# Designing a Minibinder Against a Gelsolin-like Domain

The target is a gelsolin-like domain-containing protein from the Asgard group, and the binder is a 75-residue minibinder. Every structure and every ranking described here was computed, not measured in the laboratory.

Target sequence: MSEAVVYYIIKGRLIRMPRKGAFGKRDCYLVDADDELYLWVGSENEVEEHTLGQAARVLKQTKEEEIELLRLPAGHEPREFRELFPNFRVTRESAESFVREVATRRHEHRLWKVHKVEDEIWFREVPAREDSLKSDGIFVLDTWEKFYIWRGKDADKANLDPMVIVRGYDARRIGPRDVSIVEEGEESEEFKHGLVTDQEDKLYSNM
Starting binder sequence: MSERIKAFTKKGLYTFTIDENGDLSVKKEGFKKPITLEEPIELLKKMKKDFGMEEYEKGEPDPYDPNVFYFKKKK

Co-folded model of the target and the binder:
């Protein structure tokens, strides 16, 4: 017997949630019940319909067969949906702050060197440290909410369109991401703060 | 530590993961149907050419995920 899987819809991606059934009236969820997909939309949600559509398409793409999406009427959830949870209820509290914190912690800042391979764009992961940045390359620093395209002063910028880089890397992102172009030698403090050293991680993990 | 490569190709998005032994797994992201062995092999040729990657033995599919193949580094 398969259990239903609950996904919170947030800008950027779907976040898997415990199957407790506490759904905030300002939140949106996708529920994968194996044979059916449910889209639950809180009565006071602020998520755009385009974003909900993207979320549904991303989840449908994980299924072996084409599957129907059922949009649930707010406040009139059918019995078979409610029975997927031990205690389905609609709450006043939004899960957004909790989910955003979880998503941020799960999303390690990642640094990628951009490579042009024939007509394609490939990304090779490198340590997310300043010493990985080379003047002859173009790099992507991926944080949860921002996408930094760092350009070395000697890099071949004419062959690498920033919009192509963003499309290639973020093909599965739900919703837009802020994109910043960073030139070597003009790094903002925000960009520098996005790079993480192993020394800091090791210090905290020993606690 | 493992190392990752993302390849945004005309046929889709692939993630390569190279483990500490140099062995490779390849996943086609978001694809619902089984992929054939020929597809990741063509990508491995590009990886060898442009990234200096090792040579690999014939790949084996994951027994449960049809979009995943494993490749063992040649000795």
């Amino acid at each position: 017997m398969s259990e239903a899987v609950v996904y919170y819809i947030i800008k950027g991606r779907l976040i898997r949630m415990p199957r407790k059934g506490a759904f905030g009236k300002r939140d949106c969820y996708l529920v994968d019940a194996d044979d059916e997909l449910y889209l639950w939309v809180g009565s006071e949600n602020e998520v755009e319909e385009h974003t909900l559509g993207q979320a549904a398409r991303v989840l449908k793409q994980t299924k072996e067969e084409e599957i129907e999406l059922l949009r649930l009427p707010a406040g009139h959830e059918p019995r078979e949906f409610r029975e997927l949870f031990p205690n389905f209820r609609v709450t006043r509290e939004s899960a957004e702050s909790f989910v955003r914190e979880v998503a941020t912690r799960r999303h390690e800042h990642r640094l990628w060197k951009v490579h042009k391979v024939e007509d394609e764009i490939w990304f090779r992961e490198v340590p997310a440290r300043e010493d990985s940045l080379k003047s002859d390359g173009i790099f992507v620093l991926d944080t949860w909410e921002k996408f930094y395209i760092w350009r070395g002063k000697d890099a071949d910028k004419a062959n690498l369109d920033p919009m192509v880089i963003v499309r290639g890397y973020d093909a599965r992102r739900i919703g837009p991401r802020d994109v910043s172009i960073v030139e070597e030698g003009e790094e903002s403090e925000e960009f520098k703060h996005g790079l993480v050293t192993d020394q800091e991680d090791k210090l905290y993990s020993n606690m | 530590m493992s190392e990752r490569i993302k390849a945004f190709t005309k046929k889709g998005l692939y993630t390569f993961t190279i483990d500490e032994n140099g062995d490779l797994s390849v996943k086609k992201e978001g694809f619902k149907k089984p992929i054939t062995l020929e597809e990741p092999i063509e990508l491995l040729k590009k990886m060898k050419k442009d990234f200096g990657m090792e040579e690999y033995e014939k790949g084996e599919p994951d027994p449960y995920d049809p979009n995943v193949f494993y490749f063992k580094k040649k000795k």

## The site

The site centred on a target strand running from Glu120 to Glu125, flanked by Arg110, Trp112, His115 and Val117, with helix residues such as Gln61, Arg167 and Tyr169 at the edges. It mixed greasy surface (Trp122, Val117) with charge of both signs (Arg110, Arg124, Glu118, Glu120, Glu125).

The binder met it with two elements. In its first strand, Arg4, Lys6 and Phe8 formed backbone hydrogen bonds with the target's Glu125, Phe123 and Ile121. Side chains added more: Glu3 formed a salt bridge with Arg124, Arg4 formed one with Glu125, and Ile5 and Ala7 packed against Trp122. From the binder's first helix, Leu43, Met47 and Phe51 also covered Trp122, while Lys46 paired with Glu118 and Glu120.

## Step 1: R4K/A7Y

This pair of mutations, both in the binder's first strand, ranked worse, so the starting design was kept. The variant's pose was too uncertain for its contacts to be read. Ala7 had packed on the target's Trp122, and a much larger tyrosine may have been hard to fit there, but R4K could equally have contributed.

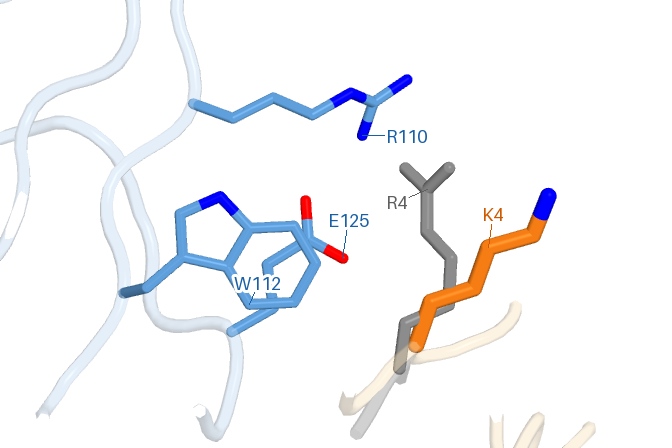
R4K, with the old side chain gray, the new one orange and the target's Arg110, Trp112 and Glu125 blue, the variant laid onto the earlier design's pose. Each close-up shows one of several predicted models, with close polar atoms joined by dashes; only those that persist from model to model count as bonds in the text.

## Step 2: R4E/K32N/F51E

The modelled interaction got weaker with these three mutations, and they were dropped. Glu4 gained a salt bridge with the target's Arg110 but lost the one with Glu125, which it now faced as a like charge. On the helix, Phe51 had packed on His115, Val117, Trp122 and Arg124; Glu51 held no steady contact, probably because a charged side chain is a poor substitute for an aromatic one on greasy surface. Residue 32, in a loop, touched nothing steadily either way.

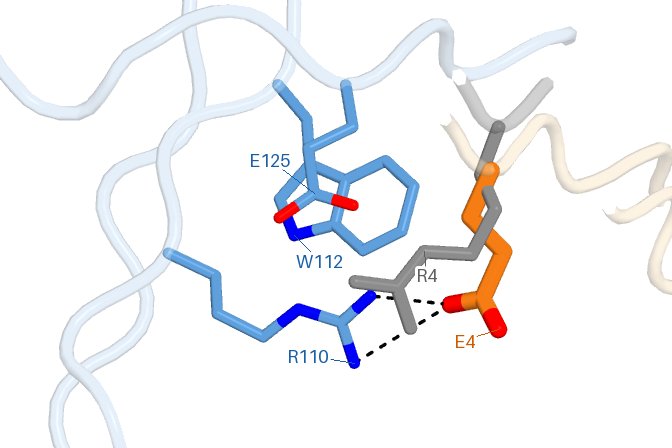
R4E beside the target's Arg110, Trp112 and Glu125.

## Step 3: F16L/M53F

This double mutant ranked better and became the best design so far. In the loop after the helix, Met53 had only grazed the target's Arg124, whereas Phe53 packed on it. The likely gain was the broad face of an aromatic ring against arginine's long side chain. Residue 16, on the second strand, went from a glancing touch on Trp122 to no steady contact.

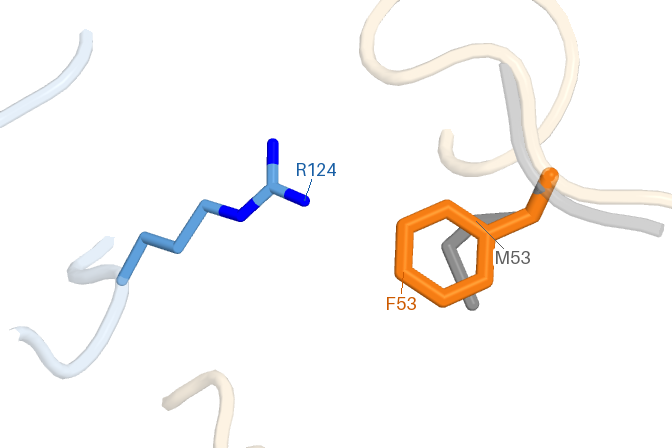
M53F beside the target's Arg124, with the old binder laid onto the new pose.

## Step 4: I5L/D50E

With these two mutations the design was predicted to bind more tightly, and both were carried forward. Leu5 packed on the target's Trp122 and Arg124 just as Ile5 had. At the helix position, Asp50 had barely reached Val117; Glu50 packed on it, plausibly because its side chain is longer. Phe8, itself unchanged, now also packed on Ile121.

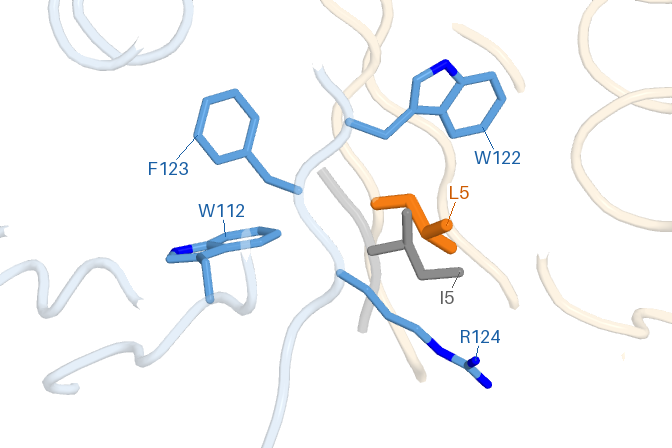
I5L beside the target's Trp112, Trp122, Phe123 and Arg124.

## Step 5: T9E/G30Q

This variant ranked far worse and was set aside. No reliable pose emerged, so the new contacts are unknown. In the best design so far, Thr9 packed on the target's Glu120; an acid there would bring negative charge towards negative charge, a possible reason for the drop. Gly30, in a loop, had made only slight contact with Arg172.

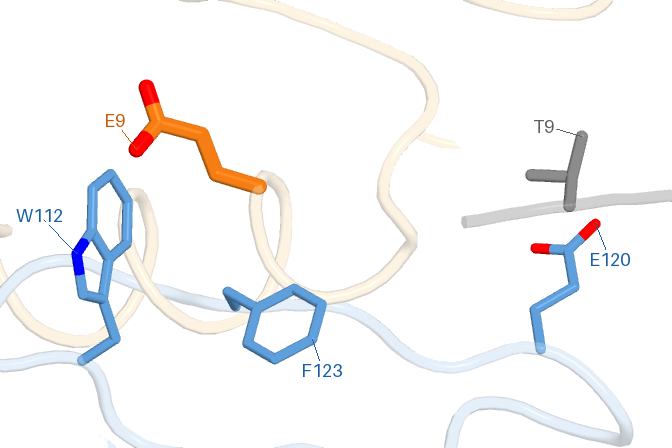
T9E beside the target's Trp112, Glu120 and Phe123, the variant laid onto the earlier design's pose.

## Step 6: E3R/F8I/K10R

These three mutations left the ranking about level, and the best design so far stayed in place. Arg3 gave up the salt bridge with the target's Arg124 for a faint touch on Glu125. Ile8 kept its backbone bond to Ile121, losing Arg167 but gaining Phe123. Arg10 preserved the salt bridge Lys10 had made with Asp119, as expected from their shared positive charge. Leu5 lost its packing on Arg124.

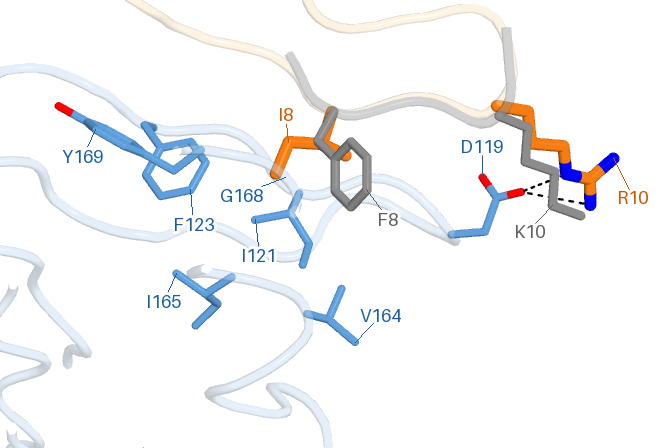
F8I and K10R beside the target's Asp119, Ile121, Phe123, Val164, Ile165, Gly168 and Tyr169.

## Step 7: E3L/F53Y

The pair was less likely to bind, by the model, and was not kept. Uncharged Leu3 could not replace the salt bridge between Glu3 and the target's Arg124, and Tyr53 only skimmed that same arginine where Phe53 had packed. Phe31 picked up packing on Arg172, evidently not enough to compensate. The two mutations cannot be separated.

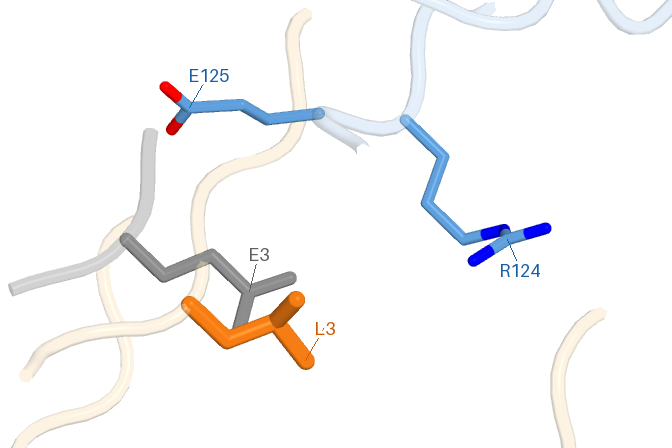
E3L beside the target's Arg124 and Glu125.

## Step 8: E3R/L43Q

This combination ranked worse, leaving the best design so far unchanged. Arg3 now sat near the target's Arg124, positive beside positive, where Glu3 had formed a salt bridge. Yet E3R had been part of a neutral variant in step 6, so it need not be the whole story. Gln43, on the helix, still packed on Trp122, though its polar side chain may suit that surface less well than leucine.

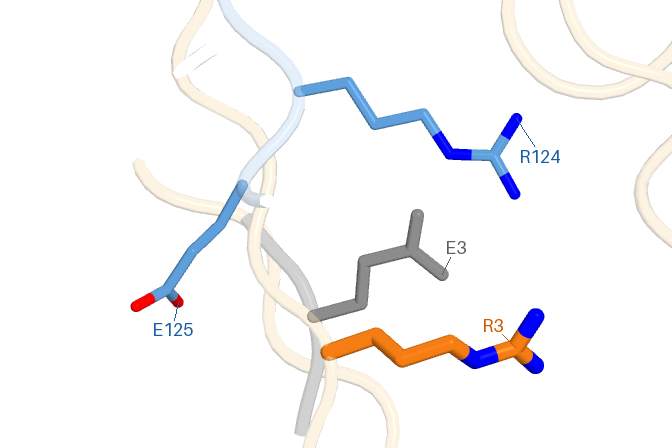
E3R beside the target's Arg124 and Glu125.

## Step 9: S2I/F31Y/E54P

The modelled interaction got stronger, and all three mutations entered the best design so far. Phe31, in a loop, had held no steady contact; Tyr31 packed on the target's Gln61, perhaps helped by tyrosine's more polar ring. Arg4 also gained packing on Arg110. Residues 2 and 54 touched nothing steadily before or after, so the contacts do not show what they contributed.

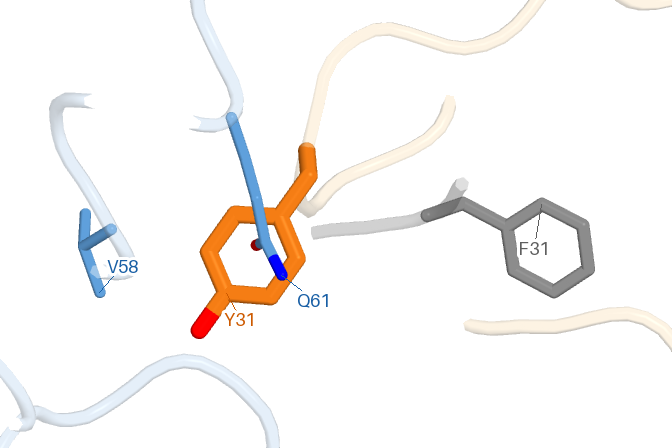
F31Y beside the target's Val58 and Gln61, with the old binder laid onto the new pose.

## Step 10: K10P/K48Y

Predicted binding was essentially unchanged, and the mutations were not adopted. In the current best, Lys10 no longer held a steady contact; Pro10 lightly touched the target's Asp119 and Glu120. Tyr48, on the helix, remained without contacts. Elsewhere Lys32 gained Gln61 while Arg4 lost Arg110, a trade consistent with the level result.

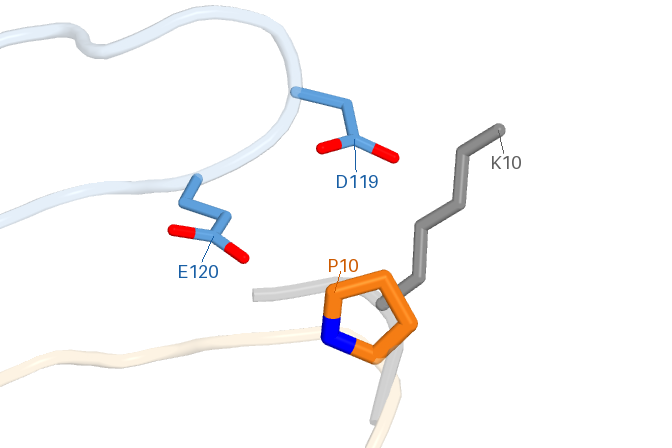
K10P beside the target's Asp119 and Glu120.

## Step 11: L5I/L43V/F53Y

This triple mutant was predicted to bind more weakly and was discarded. Ile5 and Val43 kept their predecessors' packing partners, and Tyr53 exchanged packing on the target's Arg124 for a hydrogen bond. The losses lay nearby: Phe8 left Ile121, Lys46 stopped packing on Glu120, and Phe51 swapped Val117 for Arg124. Which mutation caused them is unresolved.

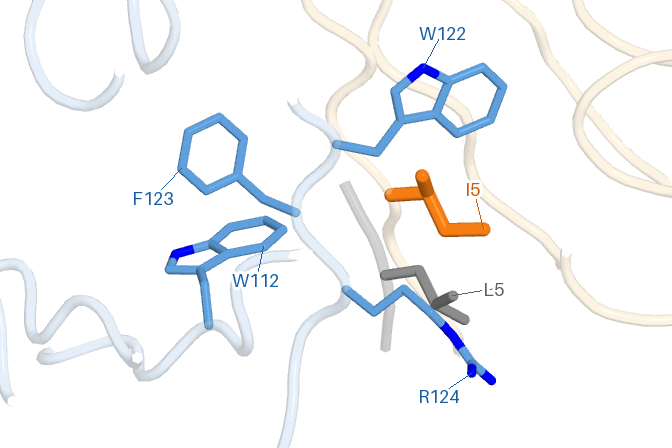
L5I beside the target's Trp112, Trp122, Phe123 and Arg124.

## Step 12: R4L/K6Q/K46R

These mutations ranked far worse and were rejected. Leu4 kept its backbone bond to the target's Glu125 but, having no charge, lost the salt bridge, along with packing on Arg110. Gln6 kept its backbone bond to Phe123 but lost Tyr169. Arg46 retained every contact of Lys46, so the contacts point more towards the strand than the helix.

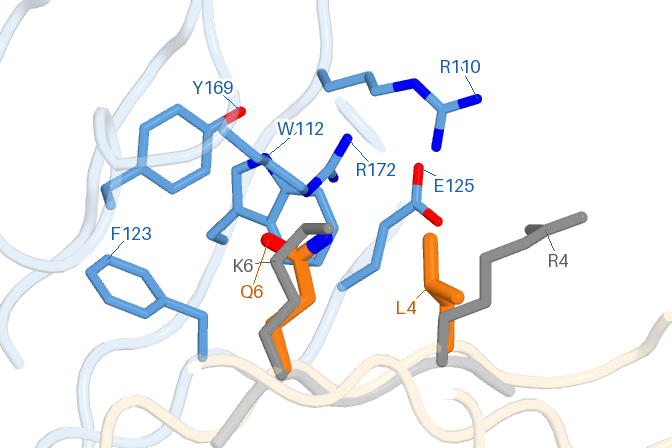
R4L and K6Q beside the target's Arg110, Trp112, Phe123, Glu125, Tyr169 and Arg172, with the old binder laid onto the new pose.

## Step 13: L5I/K6R/L44A

This variant ranked worse, and the best design so far held. Arg6 kept all of Lys6's contacts and added a side-chain hydrogen bond to the backbone of the target's Tyr169, so a gained bond did not guarantee a gain in ranking. Ile5 again kept its partners, while Phe8 lost Ile121 and Lys46 lost its packing on Glu120, as in step 11. Residue 44 had no steady contact in either form.

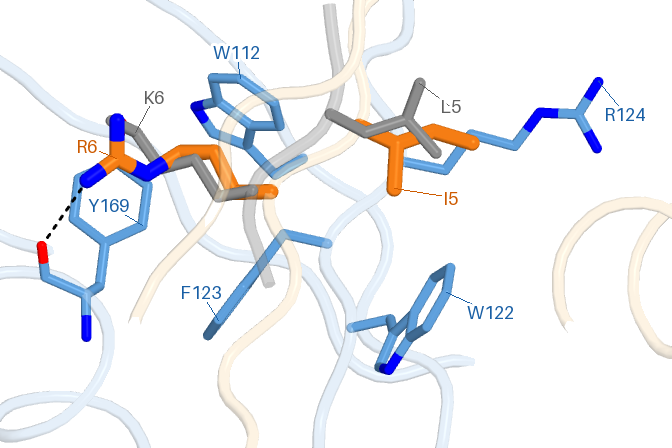
K6R and L5I beside the target's Trp112, Trp122, Phe123, Arg124 and Tyr169.

## Step 14: K10P/I18V

The ranking barely moved, so nothing was carried forward. Pro10 packed on the target's Glu120, where Lys10 had no steady contact, but this brought no predicted advantage. Residue 18, on the second strand, stayed clear of the target.

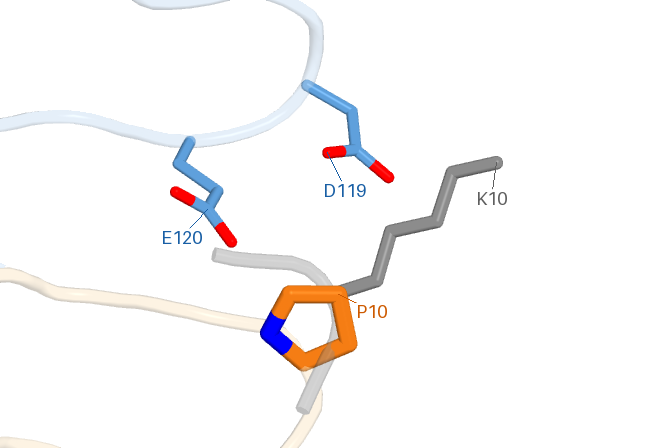
K10P beside the target's Asp119 and Glu120.

## Step 15: R4K/G30R/L43F

The variant ranked worse and was not retained. Lys4 kept the positive charge, the backbone bond and the packing on the target's Trp112, but lost the salt bridge with Glu125 and the packing on Arg110. Charge alone, it seems, did not replace arginine. Arg30 made only a slight touch, on Gln61, and Phe43 still packed on Trp122.

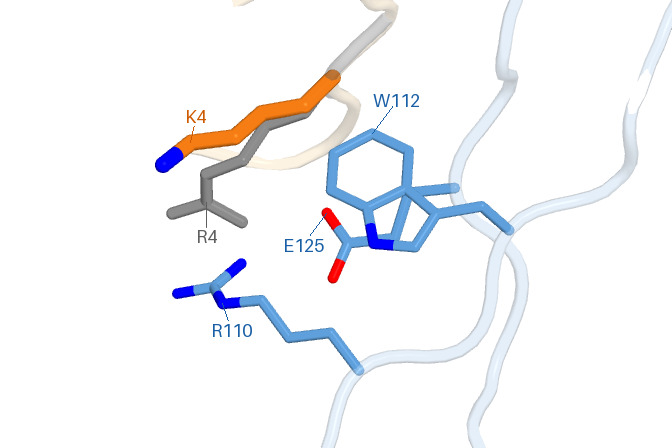
R4K beside the target's Arg110, Trp112 and Glu125.

## The final design

The best design overall was the one reached in step 9, carrying S2I/I5L/F16L/F31Y/D50E/M53F/E54P. It ranked far better than the start, with a confident predicted interface.

Final binder sequence: MIERLKAFTKKGLYTLTIDENGDLSVKKEGYKKPITLEEPIELLKKMKKEFGFPEYEKGEPDPYDPNVFYFKKKK

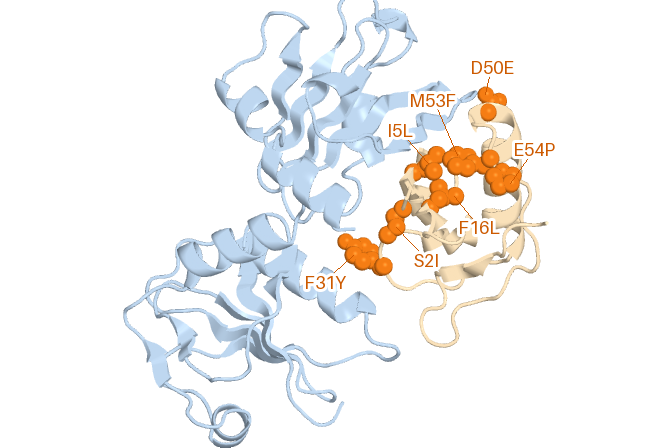
The whole final complex, with the target pale blue, the binder pale orange and the side chains that differ from the start shown as orange spheres.

## What this target wants from a binder

The predictions favor a binder strand that bonds through its backbone to the target's Ile121, Phe123 and Glu125, with side chains matched to their neighbours. Arginine is favored at position 4, beside Glu125, Trp112 and Arg110: lysine, glutamate and leucine all appeared in variants that ranked worse, though never alone. Glutamate suits position 3, facing Arg124; leucine came with a loss, arginine with one level result and one loss. Lysine is favored at position 6, and leucine at position 5, where isoleucine kept the same partners but accompanied losses.

On the helix, greasy side chains at 43, 47 and 51 cover Trp122, Lys46 answers Glu118 and Glu120, and Glu50 reaches Val117. In the loops, phenylalanine at 53 is favored against Arg124, and tyrosine at 31 against Gln61. Position 10 looks permissive, since arginine and proline both left the ranking level.

The predictions advise against an acid at position 9 near Glu120, a bulky residue at position 7 and a charged one at position 51. These cautions are tentative, because each mutation was tried only in company.